Researcher: The target is an AbiV family abortive infection protein from Bacillales.

Target sequence: MIRSLFEMHWQYYVSIESMLRKTNQYVTHSNKNKAVYSDEFASIILLSCSELDSLLKQLCINYNVQSKGSYFNMKDYAPLIEKYSLNDFGLSTDIRVMNDNGILLFPFKDIDATKPYANLKWWKDYQSIKHDRIKNVTKGNLLNAISSVAAQFTILWSLTEFIDESQGREYIRKNYWSDYWIPVV

Starting binder: SRFKSDEERLRYIDPVIKNFDEEQYIELRDVLRGILADPNSGYSPEELEFKRKTAEIAERHLAELQRRAS

This is the structural model for those sequences.
Amino acid sequence: MIRSLFEMHWQYYVSIESMLRKTNQYVTHSNKNKAVYSDEFASIILLSCSELDSLLKQLCINYNVQSKGSYFNMKDYAPLIEKYSLNDFGLSTDIRVMNDNGILLFPFKDIDATKPYANLKWWKDYQSIKHDRIKNVTKGNLLNAISSVAAQFTILWSLTEFIDESQGREYIRKNYWSDYWIPVV
Amino acid sequence: SRFKSDEERLRYIDPVIKNFDEEQYIELRDVLRGILADPNSGYSPEELEFKRKTAEIAERHLAELQRRAS
Repeated sequence: MIRSLFEMHWQYYVSIESMLRKTNQYVTHSNKNKAVYSDEFASIILLSCSELDSLLKQLCINYNVQSKGSYFNMKDYAPLIEKYSLNDFGLSTDIRVMNDNGILLFPFKDIDATKPYANLKWWKDYQSIKHDRIKNVTKGNLLNAISSVAAQFTILWSLTEFIDESQGREYIRKNYWSDYWIPVV
Repeated sequence: SRFKSDEERLRYIDPVIKNFDEEQYIELRDVLRGILADPNSGYSPEELEFKRKTAEIAERHLAELQRRAS
């Protein structure tokens, strides 16, 4: 179950990460460019967060976590994320060729089920873009795009820790990795 | 993970973070110190050692950056 869930979502993640990586040749992925917005960043946010929502929903189903309302949302996912300490998880971009400031991200830091959008700004901004892209054009920015993709990676990377050797953990860890990220926490 | 060991990963961390600004080093250090100070974090001794060493790397770079700025 966990291996097949991982493999299914990893394929789409790689495509989304590739979209993000391609933007680096036009907008350098640096702290100075976090607010740069484009339709491509908005597209990445929409695809990434939609896929992340699907993944988290399936994980909640697998761990018998129920939605509070008629459908799942990030507030329902928060206890699962906190249980596995994913709120602590920190990533840096691994762009050593350019000798630039890597972008340090903690995509689930300060997650709080009692607050709107579980206290996640990139998730709030995703919802804004989804509701009315034209009104929220500047929210389609590098910071939100890279945060969304980092959140996907955080969940997927953590799943590899739950695949045992009978399900091919060593094969998964060796063959499913990214050179865009380095986990630092 | 593409890394064979935590020691190998630590070698990649240093060059990756060497150009962080002061705010990034402070945030990384503070998150790691918070984890290390929490007796109920749930991390293994091996995981905590990796986090301790990463905090040391961040602290070294922060001190160097602050020294150059003075």

Modeller: Nothing here is measured in a lab; structures and outcomes alike are computer predictions.

Researcher: Do I13L, E27K and F50L together help or hinder binding?

Modeller: They are predicted to hinder it greatly. In the binder's first helix, L13 keeps the packing of I13 against target I182 but loses V184. In the second, K27 gives up a salt bridge to target K109, and in the third, L50 loses a faint touch on target P183 and V184. The pose shifts, and no single change can be blamed.

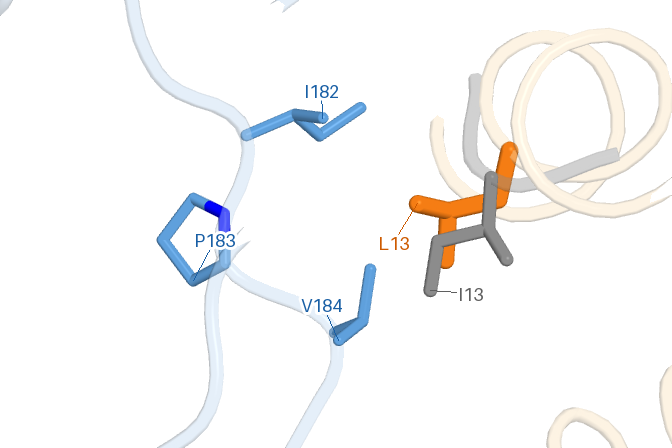
Binder change I13L beside target I182, P183 and V184, with the old side chain gray, the new one orange and target residues blue. Only one of the repeated predictions is pictured each time, with dashes for its possible hydrogen bonds; the text follows the consensus of the predictions, so the two can differ.

Researcher: Does the Y12L candidate lose affinity?

Modeller: No, predicted affinity is preserved. Binder Y12, in the first helix, packs against target R96, whereas leucine only grazes R96 and I182. The ring seems dispensable here, but without a gain the starting design remains the incumbent.

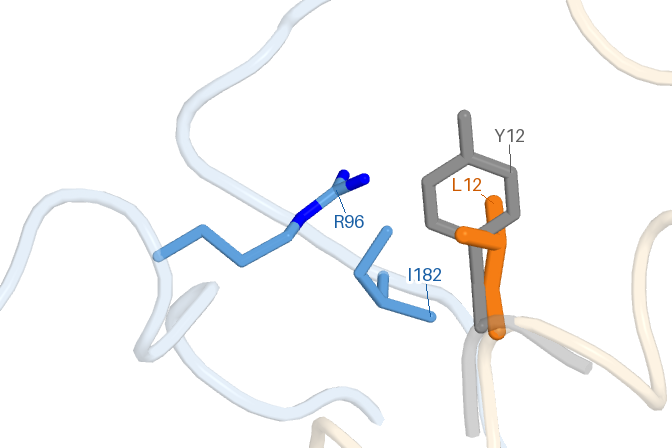
Y12L beside target R96 and I182.

Researcher: How would binding shift with I35K?

Modeller: It is predicted to weaken. Binder I35, in the second helix, rests against target D88. Lysine packs there too and reaches target V185, but forms no salt bridge, while binder Q24 loses its hydrogen bonds to target N31 and G102. A nearby acid does not guarantee a charge pair.

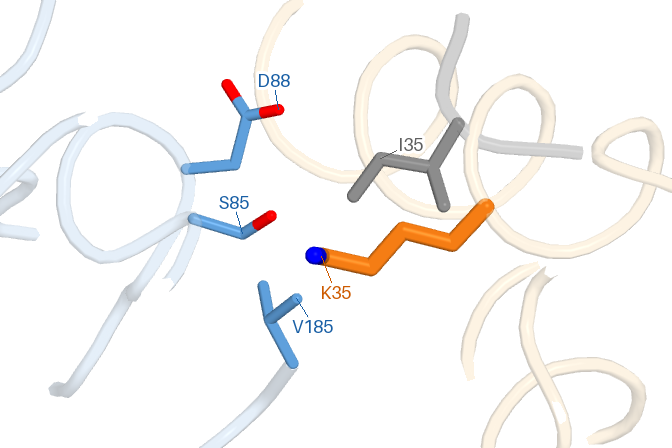
I35K beside target S85, D88 and V185.

Researcher: Is a candidate with F3M, L32T and K51A worse than the incumbent?

Modeller: Yes, far worse, with no reliable pose predicted. In the incumbent, binder F3 packs against target I182, L32 covers target V185, and K51 brushes that same valine. Losing nonpolar cover may matter, but the three effects cannot be separated.

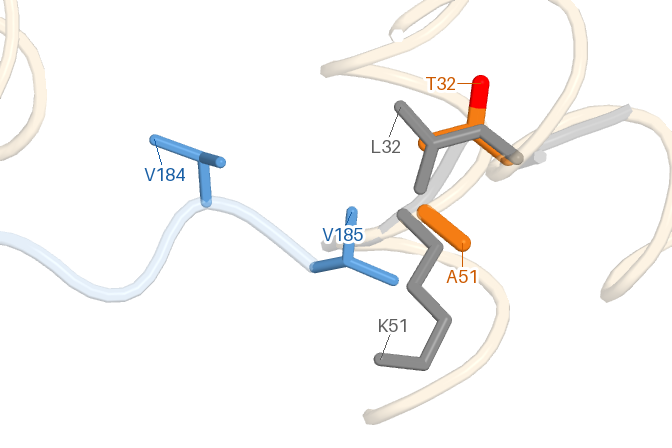
L32T and K51A laid onto the earlier pose, beside target V184 and V185.

Researcher: Does L32Y gain or lose affinity?

Modeller: It loses predicted affinity. Tyrosine keeps the second helix against target V185 and adds a hydrogen bond to the backbone of target V184. However, binder R2 loses its salt bridge to target D94, and binder F3 leaves target I182. The larger ring may disturb the fit elsewhere.

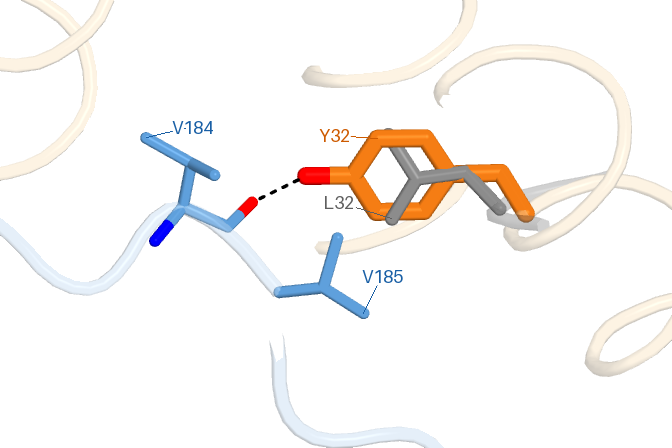
L32Y beside target V184 and V185.

Researcher: Were the binder to carry Y12F, how would it fare?

Modeller: On par with the incumbent, by prediction. Phenylalanine packs against target R96 just as tyrosine does, so the hydroxyl seems to add little in this design.

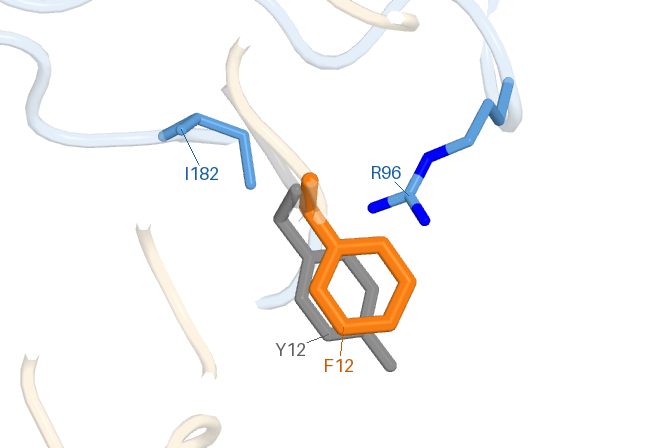
Y12F beside target R96 and I182.

Researcher: What is the verdict on Q24R, L28R and V31M?

Modeller: A large predicted hindrance, and the binder cannot be placed with confidence. All three lie in its second helix. Originally Q24 hydrogen-bonds to target N31 and G102, L28 packs against target V184, and V31 against target F106 and V185. Two arginines may be hard to accommodate on this largely nonpolar surface, though neither is tested alone.

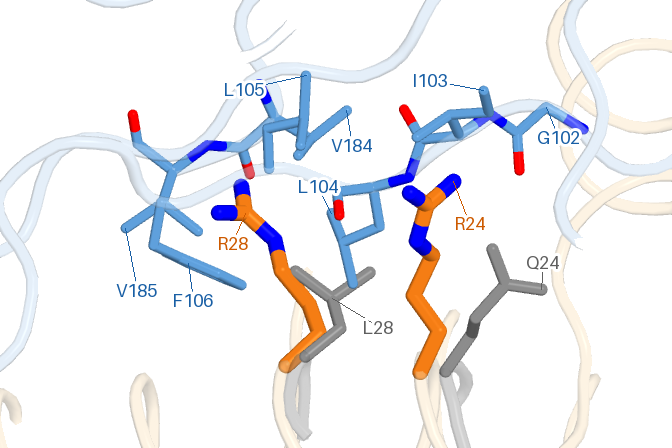
Q24R and L28R laid onto the earlier pose, beside target G102 through F106, V184 and V185.

Researcher: Does Y12I lose affinity?

Modeller: Yes, predicted affinity falls. Isoleucine still packs against target R96 and adds I182, so the contacts don't explain it. Unlike tyrosine, phenylalanine and leucine, it branches close to the backbone, which may suit this spot in the helix less well.

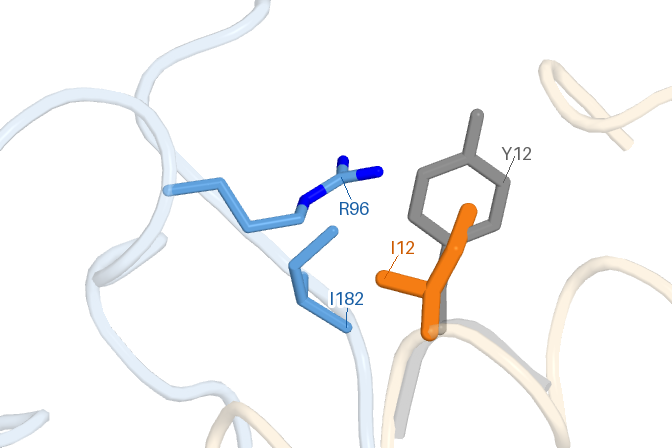
Y12I beside target R96 and I182.

Researcher: How would binding shift with E47K?

Modeller: It is predicted to strengthen. Binder E47, in the third helix, puts a negative charge near target E161. Lysine makes only slight contact with E161, so relief of repulsion is the likely reason. This candidate becomes the incumbent.

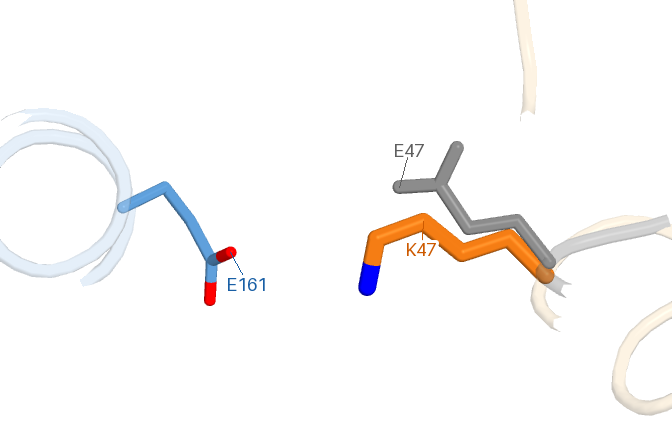
E47K beside target E161.

Researcher: Is F20S worse than the incumbent?

Modeller: Yes, far worse in the prediction. Binder F20, in the loop between the first two helices, lies against target G102 and L104, which serine hardly reaches. Binder Q24 also trades its hydrogen bond to the target's G102 backbone for one to L104. The ring probably anchors this loop.

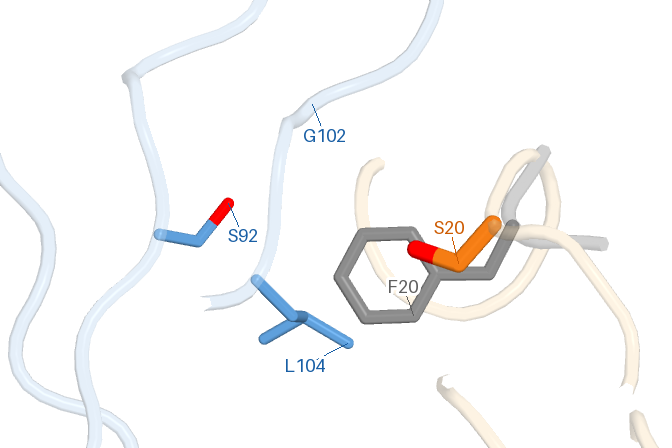
F20S beside target S92, G102 and L104.

Researcher: Does Y43N gain or lose affinity?

Modeller: Neither, as modelled. Binder Y43 sits in a loop and only skims target S85 and D88, while asparagine makes no lasting contact. There seems to be little to lose at this edge, and the incumbent stays.

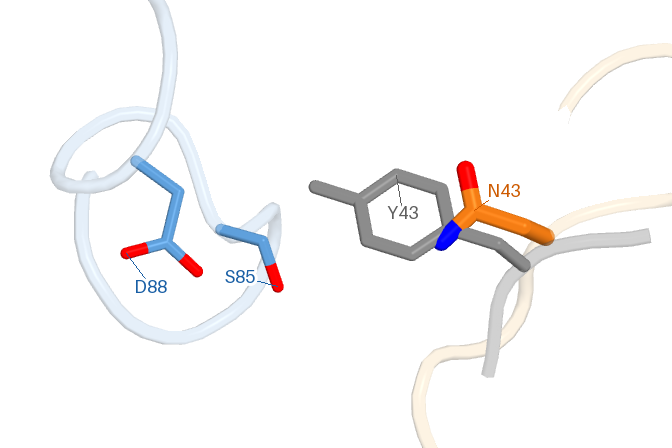
Y43N beside target S85 and D88.

Researcher: How would the binder fare with I35V?

Modeller: It is expected to match the incumbent. Valine rests against target D88 as isoleucine does. Given the lysine result, a compact nonpolar side chain seems to suit this position.

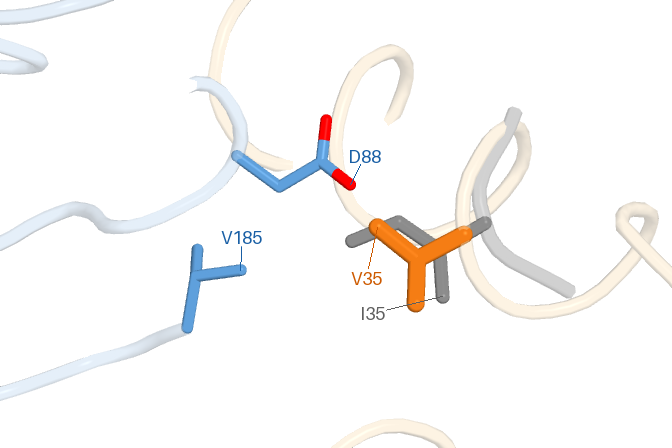
I35V beside target D88 and V185.

Researcher: Is L28Q a help, a hindrance or neither?

Modeller: A predicted hindrance. Glutamine keeps leucine's packing against target V184 and adds a hydrogen bond to its backbone, while binder F50 loses contact with that valine. The new bond may not repay the cost of burying a polar amide.

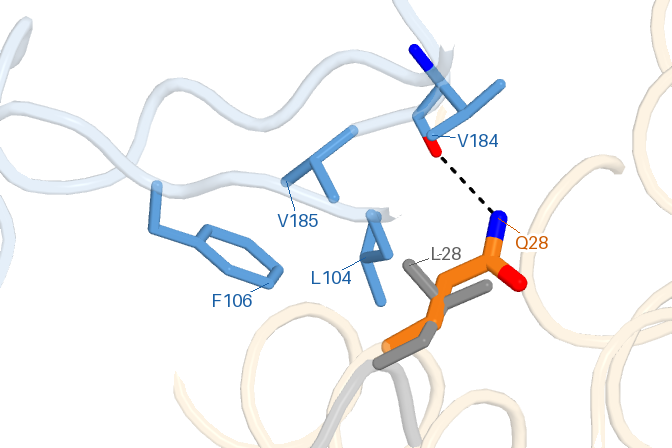
L28Q beside target L104, F106, V184 and V185.

Researcher: Does a candidate with Q24Y, V31K and L32I lose affinity?

Modeller: No, predicted affinity holds. Binder Y24 replaces the hydrogen bonds to target N31 and G102 with one to S92, and still packs against L104. Binder K31 leaves target V185, keeps F106 and forms a salt bridge with D88. Binder I32 stays on target V185. Gains and losses may cancel, and the incumbent is unchanged.

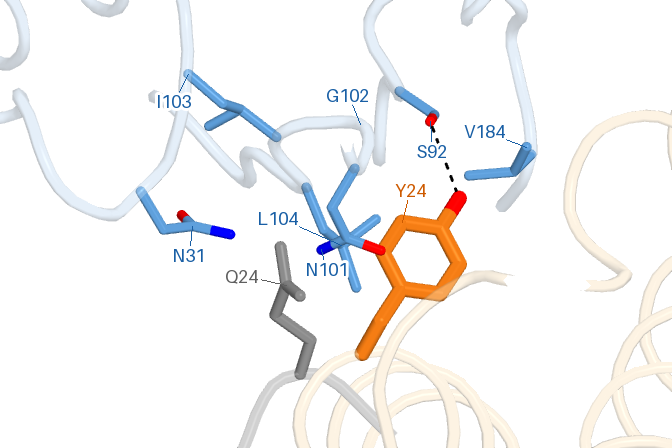
Q24Y beside target N31, S92, N101 through L104, and V184.

Researcher: How would binding shift with F3M, P15M and Q24H?

Modeller: It is predicted to weaken sharply. Binder M3 loses the contact F3 has with target I182, and H24 keeps target L104 but neither of glutamine's hydrogen bonds. In the first helix, M15 packs against target I95, which proline only grazes. The losses may outweigh that gain, but no change is isolated.

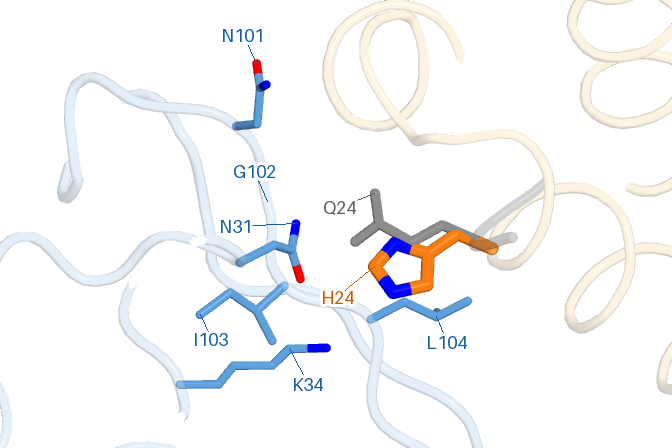
Q24H beside target N31, K34 and N101 through L104.

Researcher: Is a candidate with R9M, E27F and L28V worse than the incumbent?

Modeller: Yes, far worse, and the prediction settles on no convincing pose. The changes remove the arginine that hydrogen-bonds to the target's P183 backbone, remove the salt bridge to target K109, and shorten the side chain against target V184. Their separate costs are unknown.

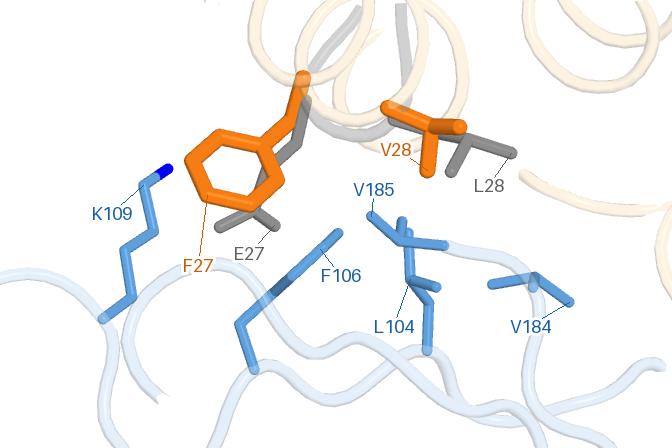
E27F and L28V laid onto the earlier pose, beside target L104, F106, K109, V184 and V185.

Researcher: Do R9E, P15L and S41N together gain or lose affinity?

Modeller: They gain predicted affinity. Binder E9 gives up arginine's contacts with target I182 and P183, while L15 and N41 only brush target I95 and S85, as their predecessors do. Binder F3 and I13 also leave target I182, but Y12 gains a hydrogen bond to target D94 and packs against D94 and I95. Removing a proline may let the first helix settle differently, though no change can take the credit alone. All three join E47K in the new incumbent.

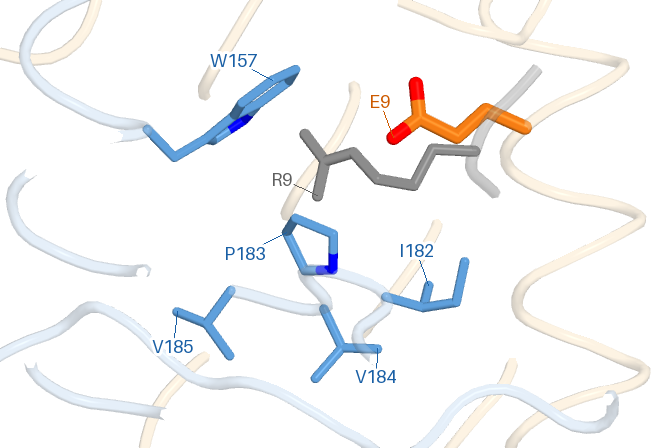
R9E beside target W157 and I182 through V185.

Researcher: Were the binder to carry K51R, how would it fare?

Modeller: Level with the incumbent, by prediction, so it is not kept. Either side chain keeps a positive charge in the third helix and makes only glancing contact with target V185.

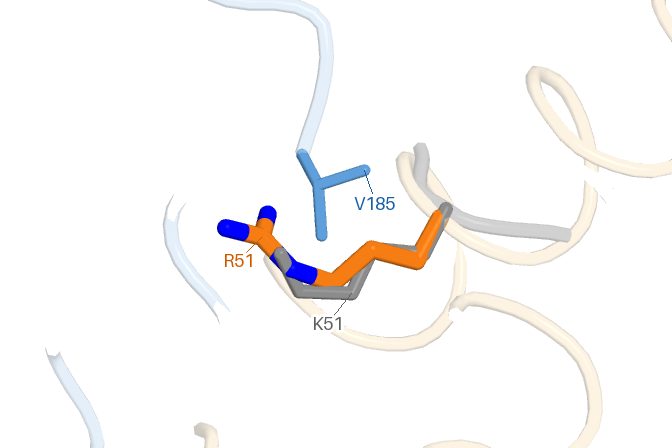
K51R beside target V185.

Researcher: Which design is best overall?

Modeller: The one carrying R9E, P15L, S41N and E47K. It is predicted to bind far better than the start, with a confidently modelled interface in which binder K47 forms a salt bridge with target E161.

Final binder: SRFKSDEEELRYIDLVIKNFDEEQYIELRDVLRGILADPNNGYSPEKLEFKRKTAEIAERHLAELQRRAS

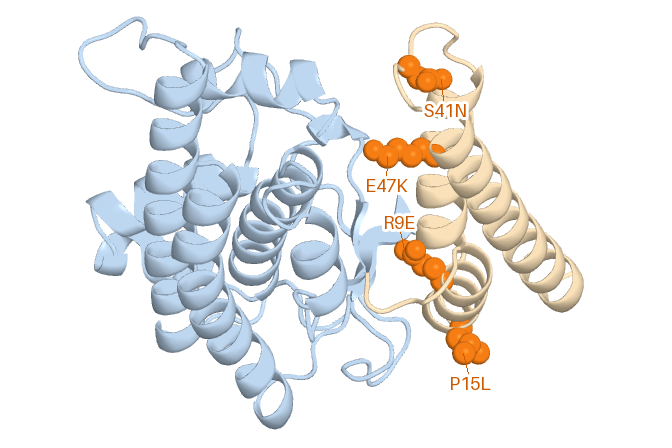
The final complex, with the target pale blue, the binder pale orange and side chains that differ from the start as orange spheres.

Researcher: What does this target want from a binder?

Modeller: The predictions favor nonpolar cover for target L104, F106, I182, V184 and V185, supplied by binder I13, V16, F20, L28, V31 and L32. Among single changes, the clearest preferences are for a large ring at binder position 20, leucine at 28 and 32, and isoleucine or valine at 35. Position 12 accepts tyrosine, phenylalanine or leucine in the starting design, though the final one uses tyrosine's hydrogen bond to target D94.

Around that core, the favored design pairs binder R2, E27 and K47 with target D94, K109 and E161, while binder Q24 hydrogen-bonds to target N101 and G102. Of those charge pairs, only position 47 is tested alone. Binder positions 43 and 51 appear tolerant.

The predictions argue against an acid facing target E161, serine at binder position 20, isoleucine at 12, lysine at 35, and trading the leucines at 28 or 32 for polar or bulky side chains just to add a hydrogen bond.